The target is a bacterial HEAT repeat domain-containing protein: MKTTLSAALICLFLSTPAMSRPLDPAPLDASQFNLGLVGFAGEISPAERHLEAMLRRPEANAVLLSVIDDPRRSPVAKLYALCGLKRMGSGGYEAALVKLRGFEGQVSVMLGDQMFQEDIREAADRIENLECSEGG

The starting binder is a nanobody: QVQLVESGGGMVQPGGSLRLSCAASGFSVRDYGMSWVRRAPGKGPEWVSYITKRSRAQLYADSVKGRFTISRDNAKNTLYLQMNSLKPEDTALYYCARGFFSKHMRKYWGQGTQVTVSS

Residues are numbered sequentially along each chain. The site has a strand region, where target Leu111 and Phe116 meet binder Trp47 and Leu59, and a charged helical region, where target Glu122 and Asp125 face the binder's CDR2 loop. All structures here, and all effects on binding, are computed predictions rather than measurements. Each design is compared with the best so far, the working design.

Should R98V be made, predicted recognition of the target deteriorates sharply. Binder Arg98, at the base of CDR3, has no steady target contact, yet with valine the nanobody cannot be placed confidently. Lost contacts don't explain this, though a short, branched side chain may support the loop poorly.

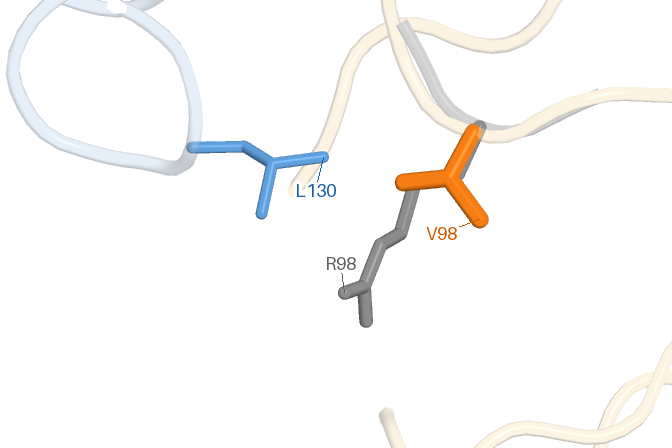
R98V overlaid on the earlier pose near target Leu130, with the old side chain gray, the new one orange and the target blue. These views use one predicted model apiece and draw its polar contacts as dashes; some don't hold up in repeat predictions, and the text doesn't count them.

The F101N variant is predicted to bind less strongly. Phe101 in CDR3 rests against target Gly112, whereas asparagine leaves the binding arrangement uncertain. Glycine exposes backbone that a flat ring can cover, and a small polar amide is probably a poor substitute.

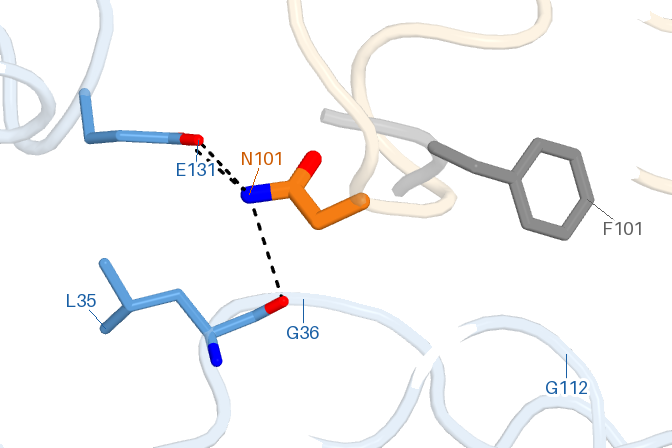
F101N with target Leu35, Gly36, Gly112 and Glu131.

With A57Q in place, the binder is expected to outperform the working design. Ala57 in CDR2 makes no lasting contact. Glutamine reaches the target, hydrogen bonding to the backbone of Gln117 and Asp119 and packing against Glu118 and Asp119. The pose shifts too: binder Thr52 and the backbone of binder Arg54 gain hydrogen bonds to target Glu122, and binder Lys53 forms a salt bridge with target Glu128. A57Q is carried forward.

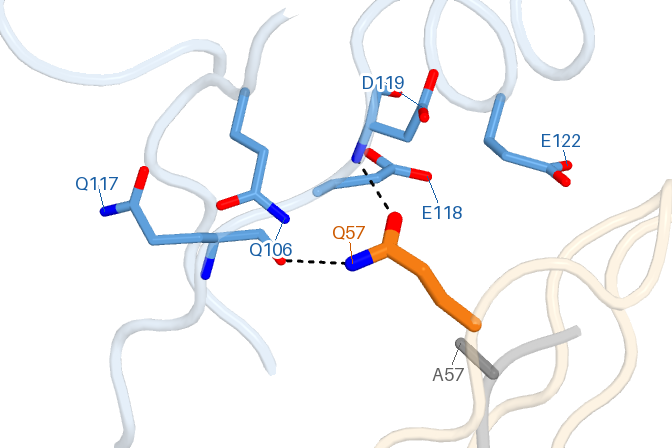
A57Q with target Gln117, Glu118 and Asp119.

Should D31H be made, modelled recognition continues essentially unaltered. This CDR1 position hydrogen bonds to target Asn129 through its backbone, which histidine supplies just as aspartate does. The working design keeps Asp31.

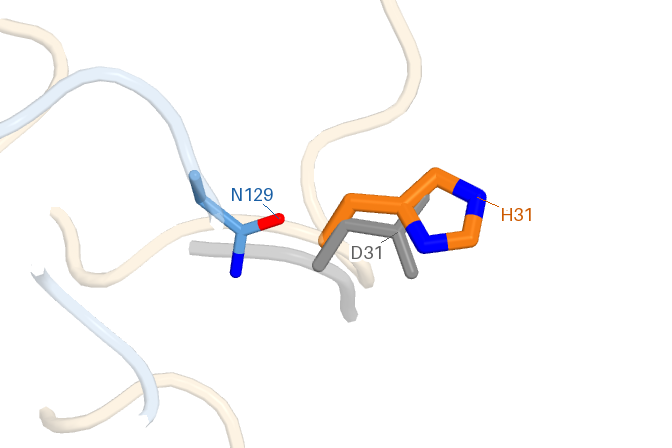
D31H beside target Asn129.

The R98M variant is predicted to bind about as strongly. Binder Arg98 now grazes target Leu130, and methionine packs against it. Binder Arg56 gains a salt bridge to target Asp119, while binder Lys53 loses its bridge to target Glu128 and binder Phe100 its backbone hydrogen bond to target Glu131. The mutation is not kept, but it suggests that charge is dispensable here.

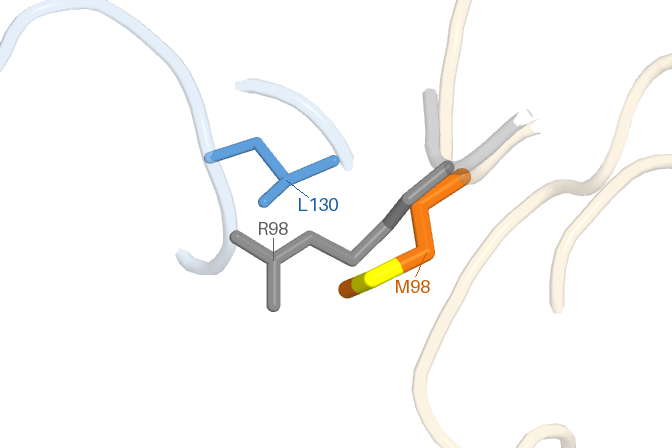
R98M beside target Leu130.

With Q57I in place, the binder falls far below the working design in the prediction, and no reliable pose emerges. Isoleucine's side chain cannot hydrogen bond to the backbone of target Gln117 and Asp119, so it probably removes an anchor that glutamine provides.

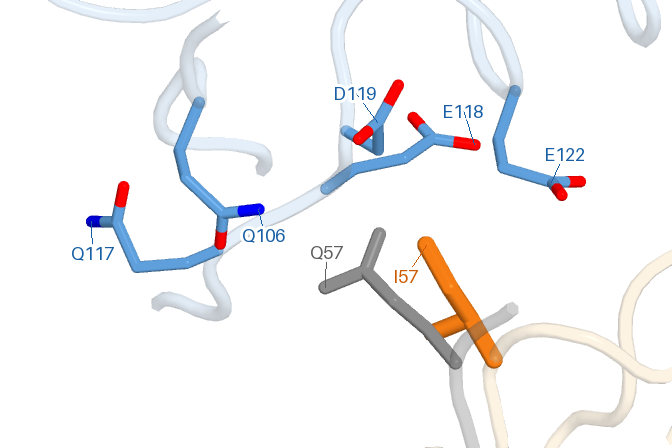
Q57I with target Gln117, Glu118 and Asp119.

Should S55R be made, recognition is expected to stay much the same. Serine and arginine alike only brush target Glu122, so the added positive charge in CDR2 finds no salt bridge. Binder Ser55 stays.

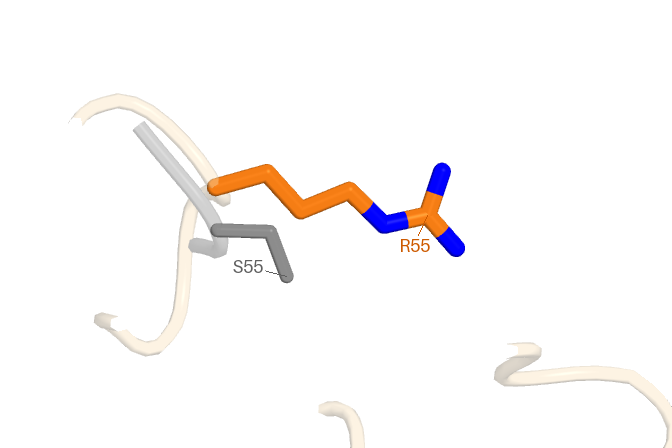
S55R, with no target residue close enough to draw.

The T52I variant is predicted to bind far less strongly. Binder Thr52 packs against target Glu122 and hydrogen bonds to it, while the isoleucine design has no convincing placement. Replacing a hydroxyl with extra hydrocarbon beside a carboxylate likely costs the bond and may crowd the site.

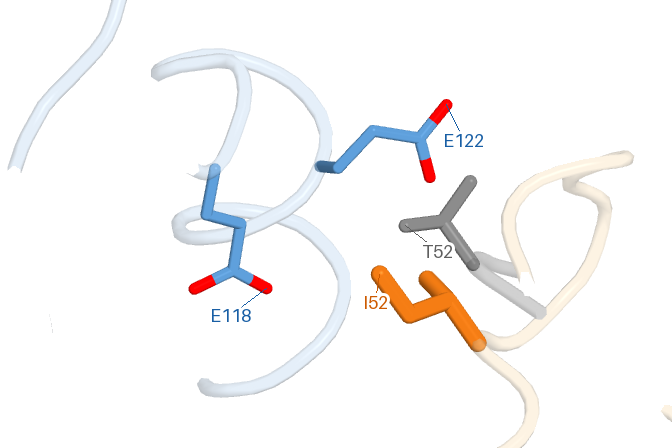
T52I with target Glu118 and Glu122.

With D31L in place, the modelled binder roughly matches the working design. The backbone hydrogen bond to target Asn129 survives again, consistent with the side chain mattering little. Binder Lys53 gains a salt bridge to target Asp125 without evident benefit, and the mutation is left behind.

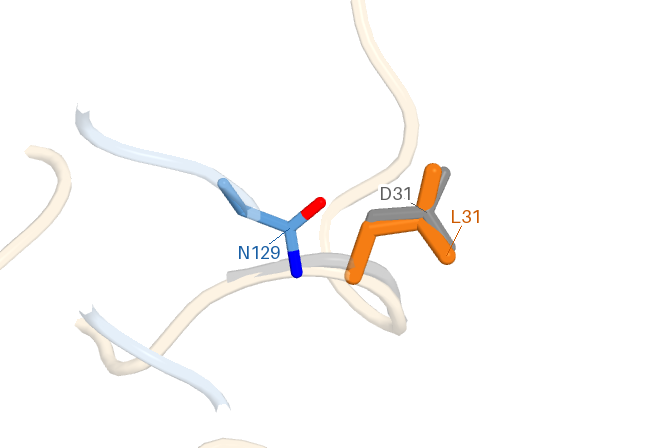
D31L beside target Asn129.

Should R98W be made, computed recognition deteriorates. Arginine's light touch on target Leu130 gives way to a complex of uncertain geometry. Since methionine is tolerated while valine and tryptophan are not, this position seems to suit a long, flexible side chain.

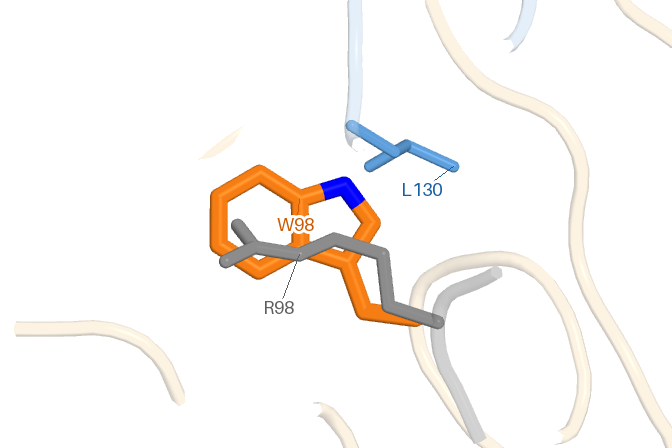
R98W beside target Leu130.

The L59F variant is predicted to bind much more strongly. Leu59 in CDR2 lies against target Leu111 and Phe116. Phenylalanine keeps those contacts and extends to target Gln117 and Glu118, so its broad ring plausibly covers the strand surface better. The links from binder Lys53 to target Glu128 and from the binder's Phe100 backbone to target Glu131 disappear, apparently an affordable price. L59F joins the working design.

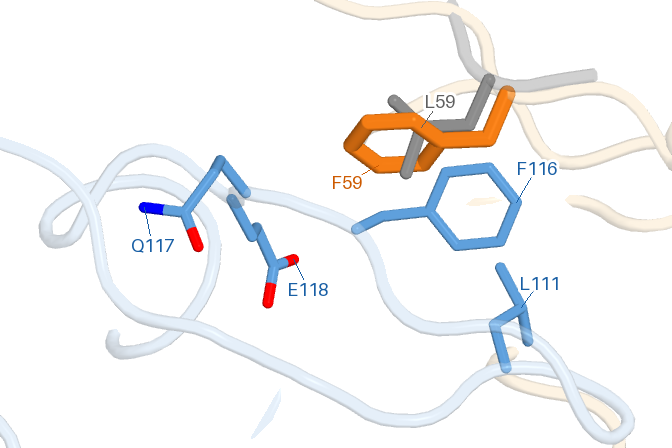
L59F with target Leu111, Phe116, Gln117 and Glu118.

With T52S in place, the binder is expected to be level with the working design. Serine preserves the packing and hydrogen bond with target Glu122, and binder Lys103 gains a hydrogen bond to the backbone of target Phe40. Set beside T52I, this suggests that the hydroxyl matters more than threonine's methyl group. Binder Thr52 is retained.

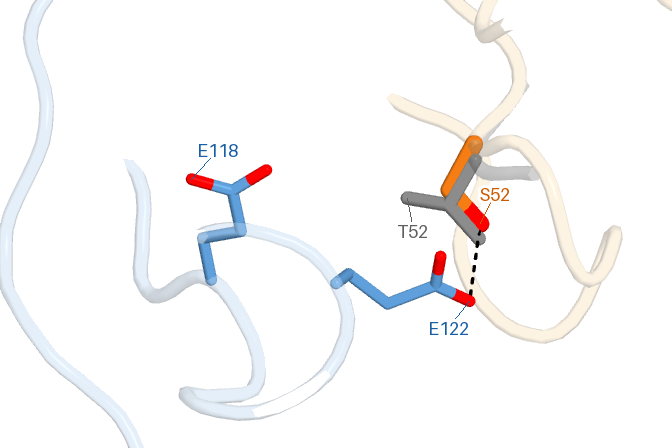
T52S with target Glu118 and Glu122.

Should R54F be made, predicted recognition weakens. Binder Arg54 forms a salt bridge with target Asp125, although it also sits near the like charge of target Arg101. Phenylalanine keeps the backbone hydrogen bond and packing with target Glu122 but can only lean against Asp125. The lost charge pairing probably outweighs any relief from repulsion.

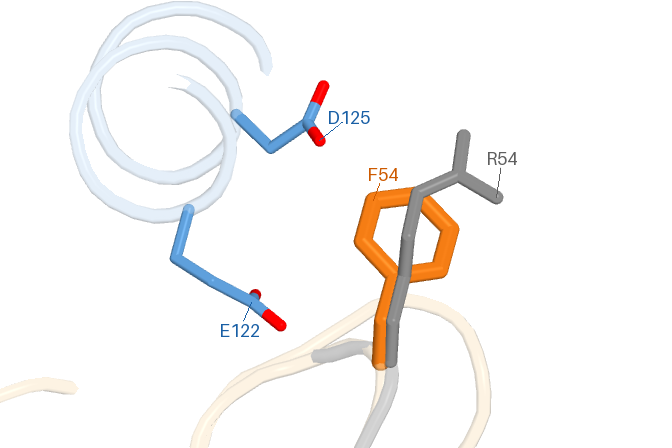
R54F with target Glu122 and Asp125.

The R56S variant is computed to bind more strongly. Arg56 in CDR2 puts a positive charge close to target Arg121. Serine removes that charge and hydrogen bonds to target Glu122, and either effect could account for the gain. R56S is carried forward.

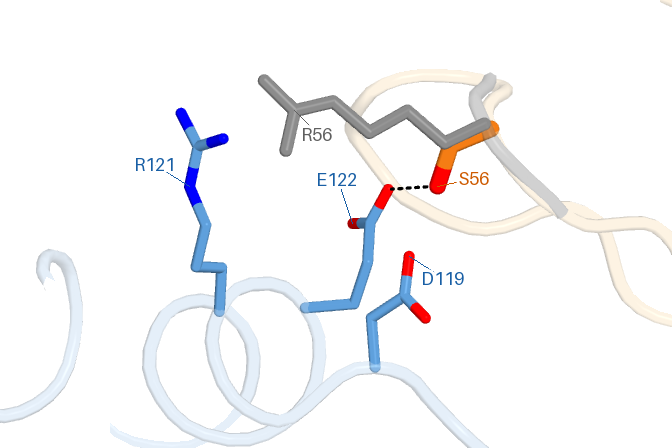
R56S with target Asp119, Arg121 and Glu122.

With F59L in place, the binder is predicted to underperform the working design. Returning to leucine keeps target Leu111 and Phe116 covered but gives up Gln117 and Glu118, and binder Tyr50 loses its packing against Leu111. This supports the idea that the ring's wider reach is useful.

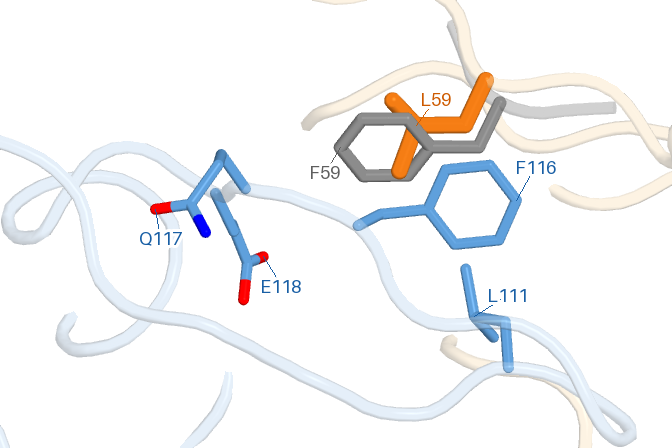
F59L with target Leu111, Phe116, Gln117 and Glu118.

Should Y50A be made, modelled recognition deteriorates severely. Tyr50 in CDR2 presses against target Leu111, which alanine scarcely reaches. Binder Gln57, Arg98 and Phe100 also lose their packing with target Asp119, Leu130 and Val109, respectively. The tyrosine may therefore help seat the wider interface.

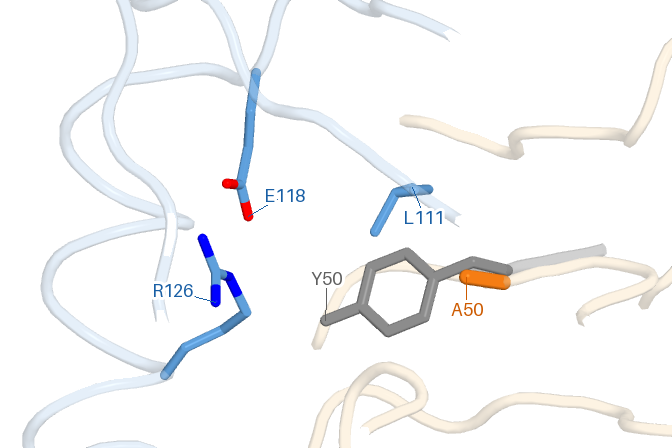
Y50A with target Leu111, Glu118 and Arg126.

The K53D variant is expected to bind about as strongly. Binder Lys53 forms a salt bridge with target Asp125 but lies near target Arg101. Aspartate loses that bridge and meets a like charge of its own in target Glu122, while keeping the backbone hydrogen bond to it. It also packs against target Asp125 and Arg126 and hydrogen bonds to target Asn129, and binder Ser56 adds a backbone bond to Glu122. The trades appear to cancel, and Lys53 stays.

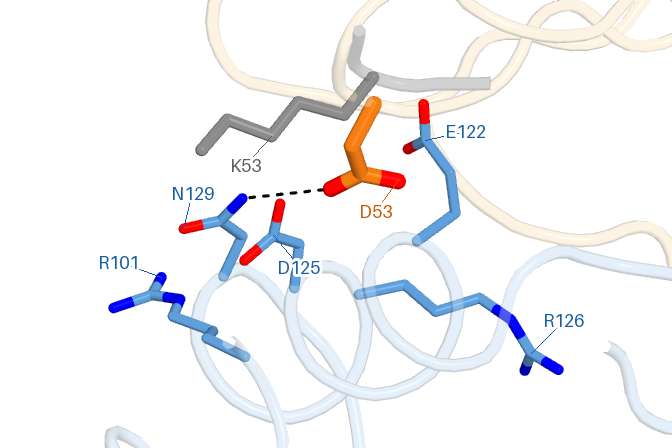
K53D with target Arg101, Glu122, Asp125, Arg126 and Asn129.

With Q57Y in place, the binder is predicted to trail the working design by a wide margin. Glutamine's hydrogen bonds to the backbone of target Gln117 and Asp119 give way to an unresolved pose. Tyrosine can form hydrogen bonds, but like isoleucine it presumably cannot reproduce the fit of a slender side chain tipped with an amide.

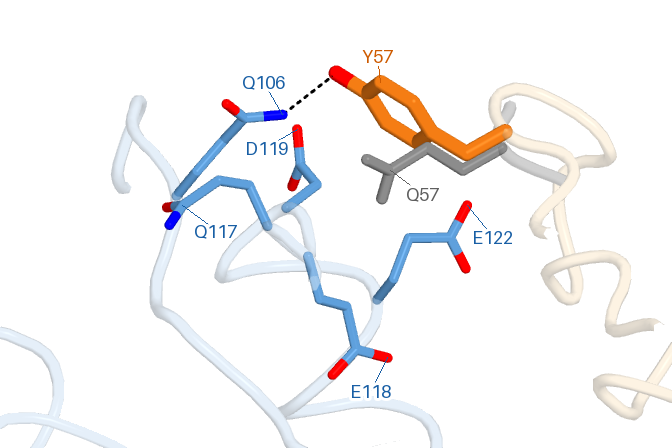
Q57Y with target Gln117, Glu118 and Asp119.

The best design overall is R56S/A57Q/L59F, which has a confidently modelled interface and is predicted to bind far better than the start: QVQLVESGGGMVQPGGSLRLSCAASGFSVRDYGMSWVRRAPGKGPEWVSYITKRSSQQFYADSVKGRFTISRDNAKNTLYLQMNSLKPEDTALYYCARGFFSKHMRKYWGQGTQVTVSS

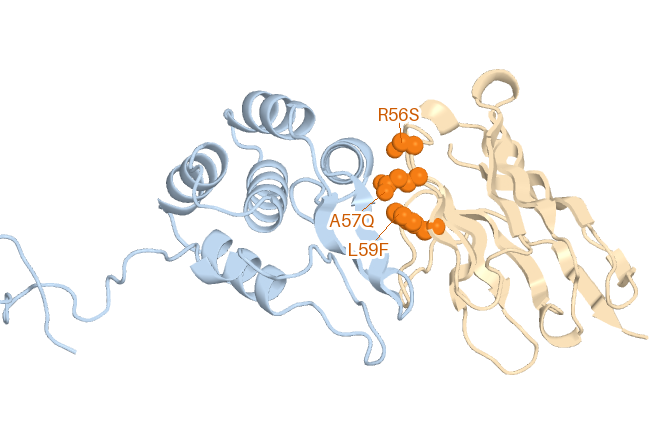
The final complex, with the target pale blue, the binder pale orange and the R56S/A57Q/L59F side chains as orange spheres.

On the target's strands, the predictions favor broad aromatic cover and a well-placed amide. Binder Tyr50 and Phe59 gather around target Leu111, along with Trp47 and Phe100, which are not varied here. Binder Phe101 covers target Gly112 in the starting pose, and binder Gln57 bonds to the target backbone. Against the helical region, the predictions favor small hydroxyl side chains at binder positions 52 and 56 for target Glu122, and arginine at 54 for target Asp125. Binder position 98 does best with a long, flexible side chain, while 31, 53 and 55 tolerate the substitutions tried.

The same predictions argue against trimming the binder's aromatics at 50, 59 or 101, putting hydrophobic or aromatic bulk at 52, 54 or 57, using valine or tryptophan at 98, and placing arginine at 56 beside target Arg121.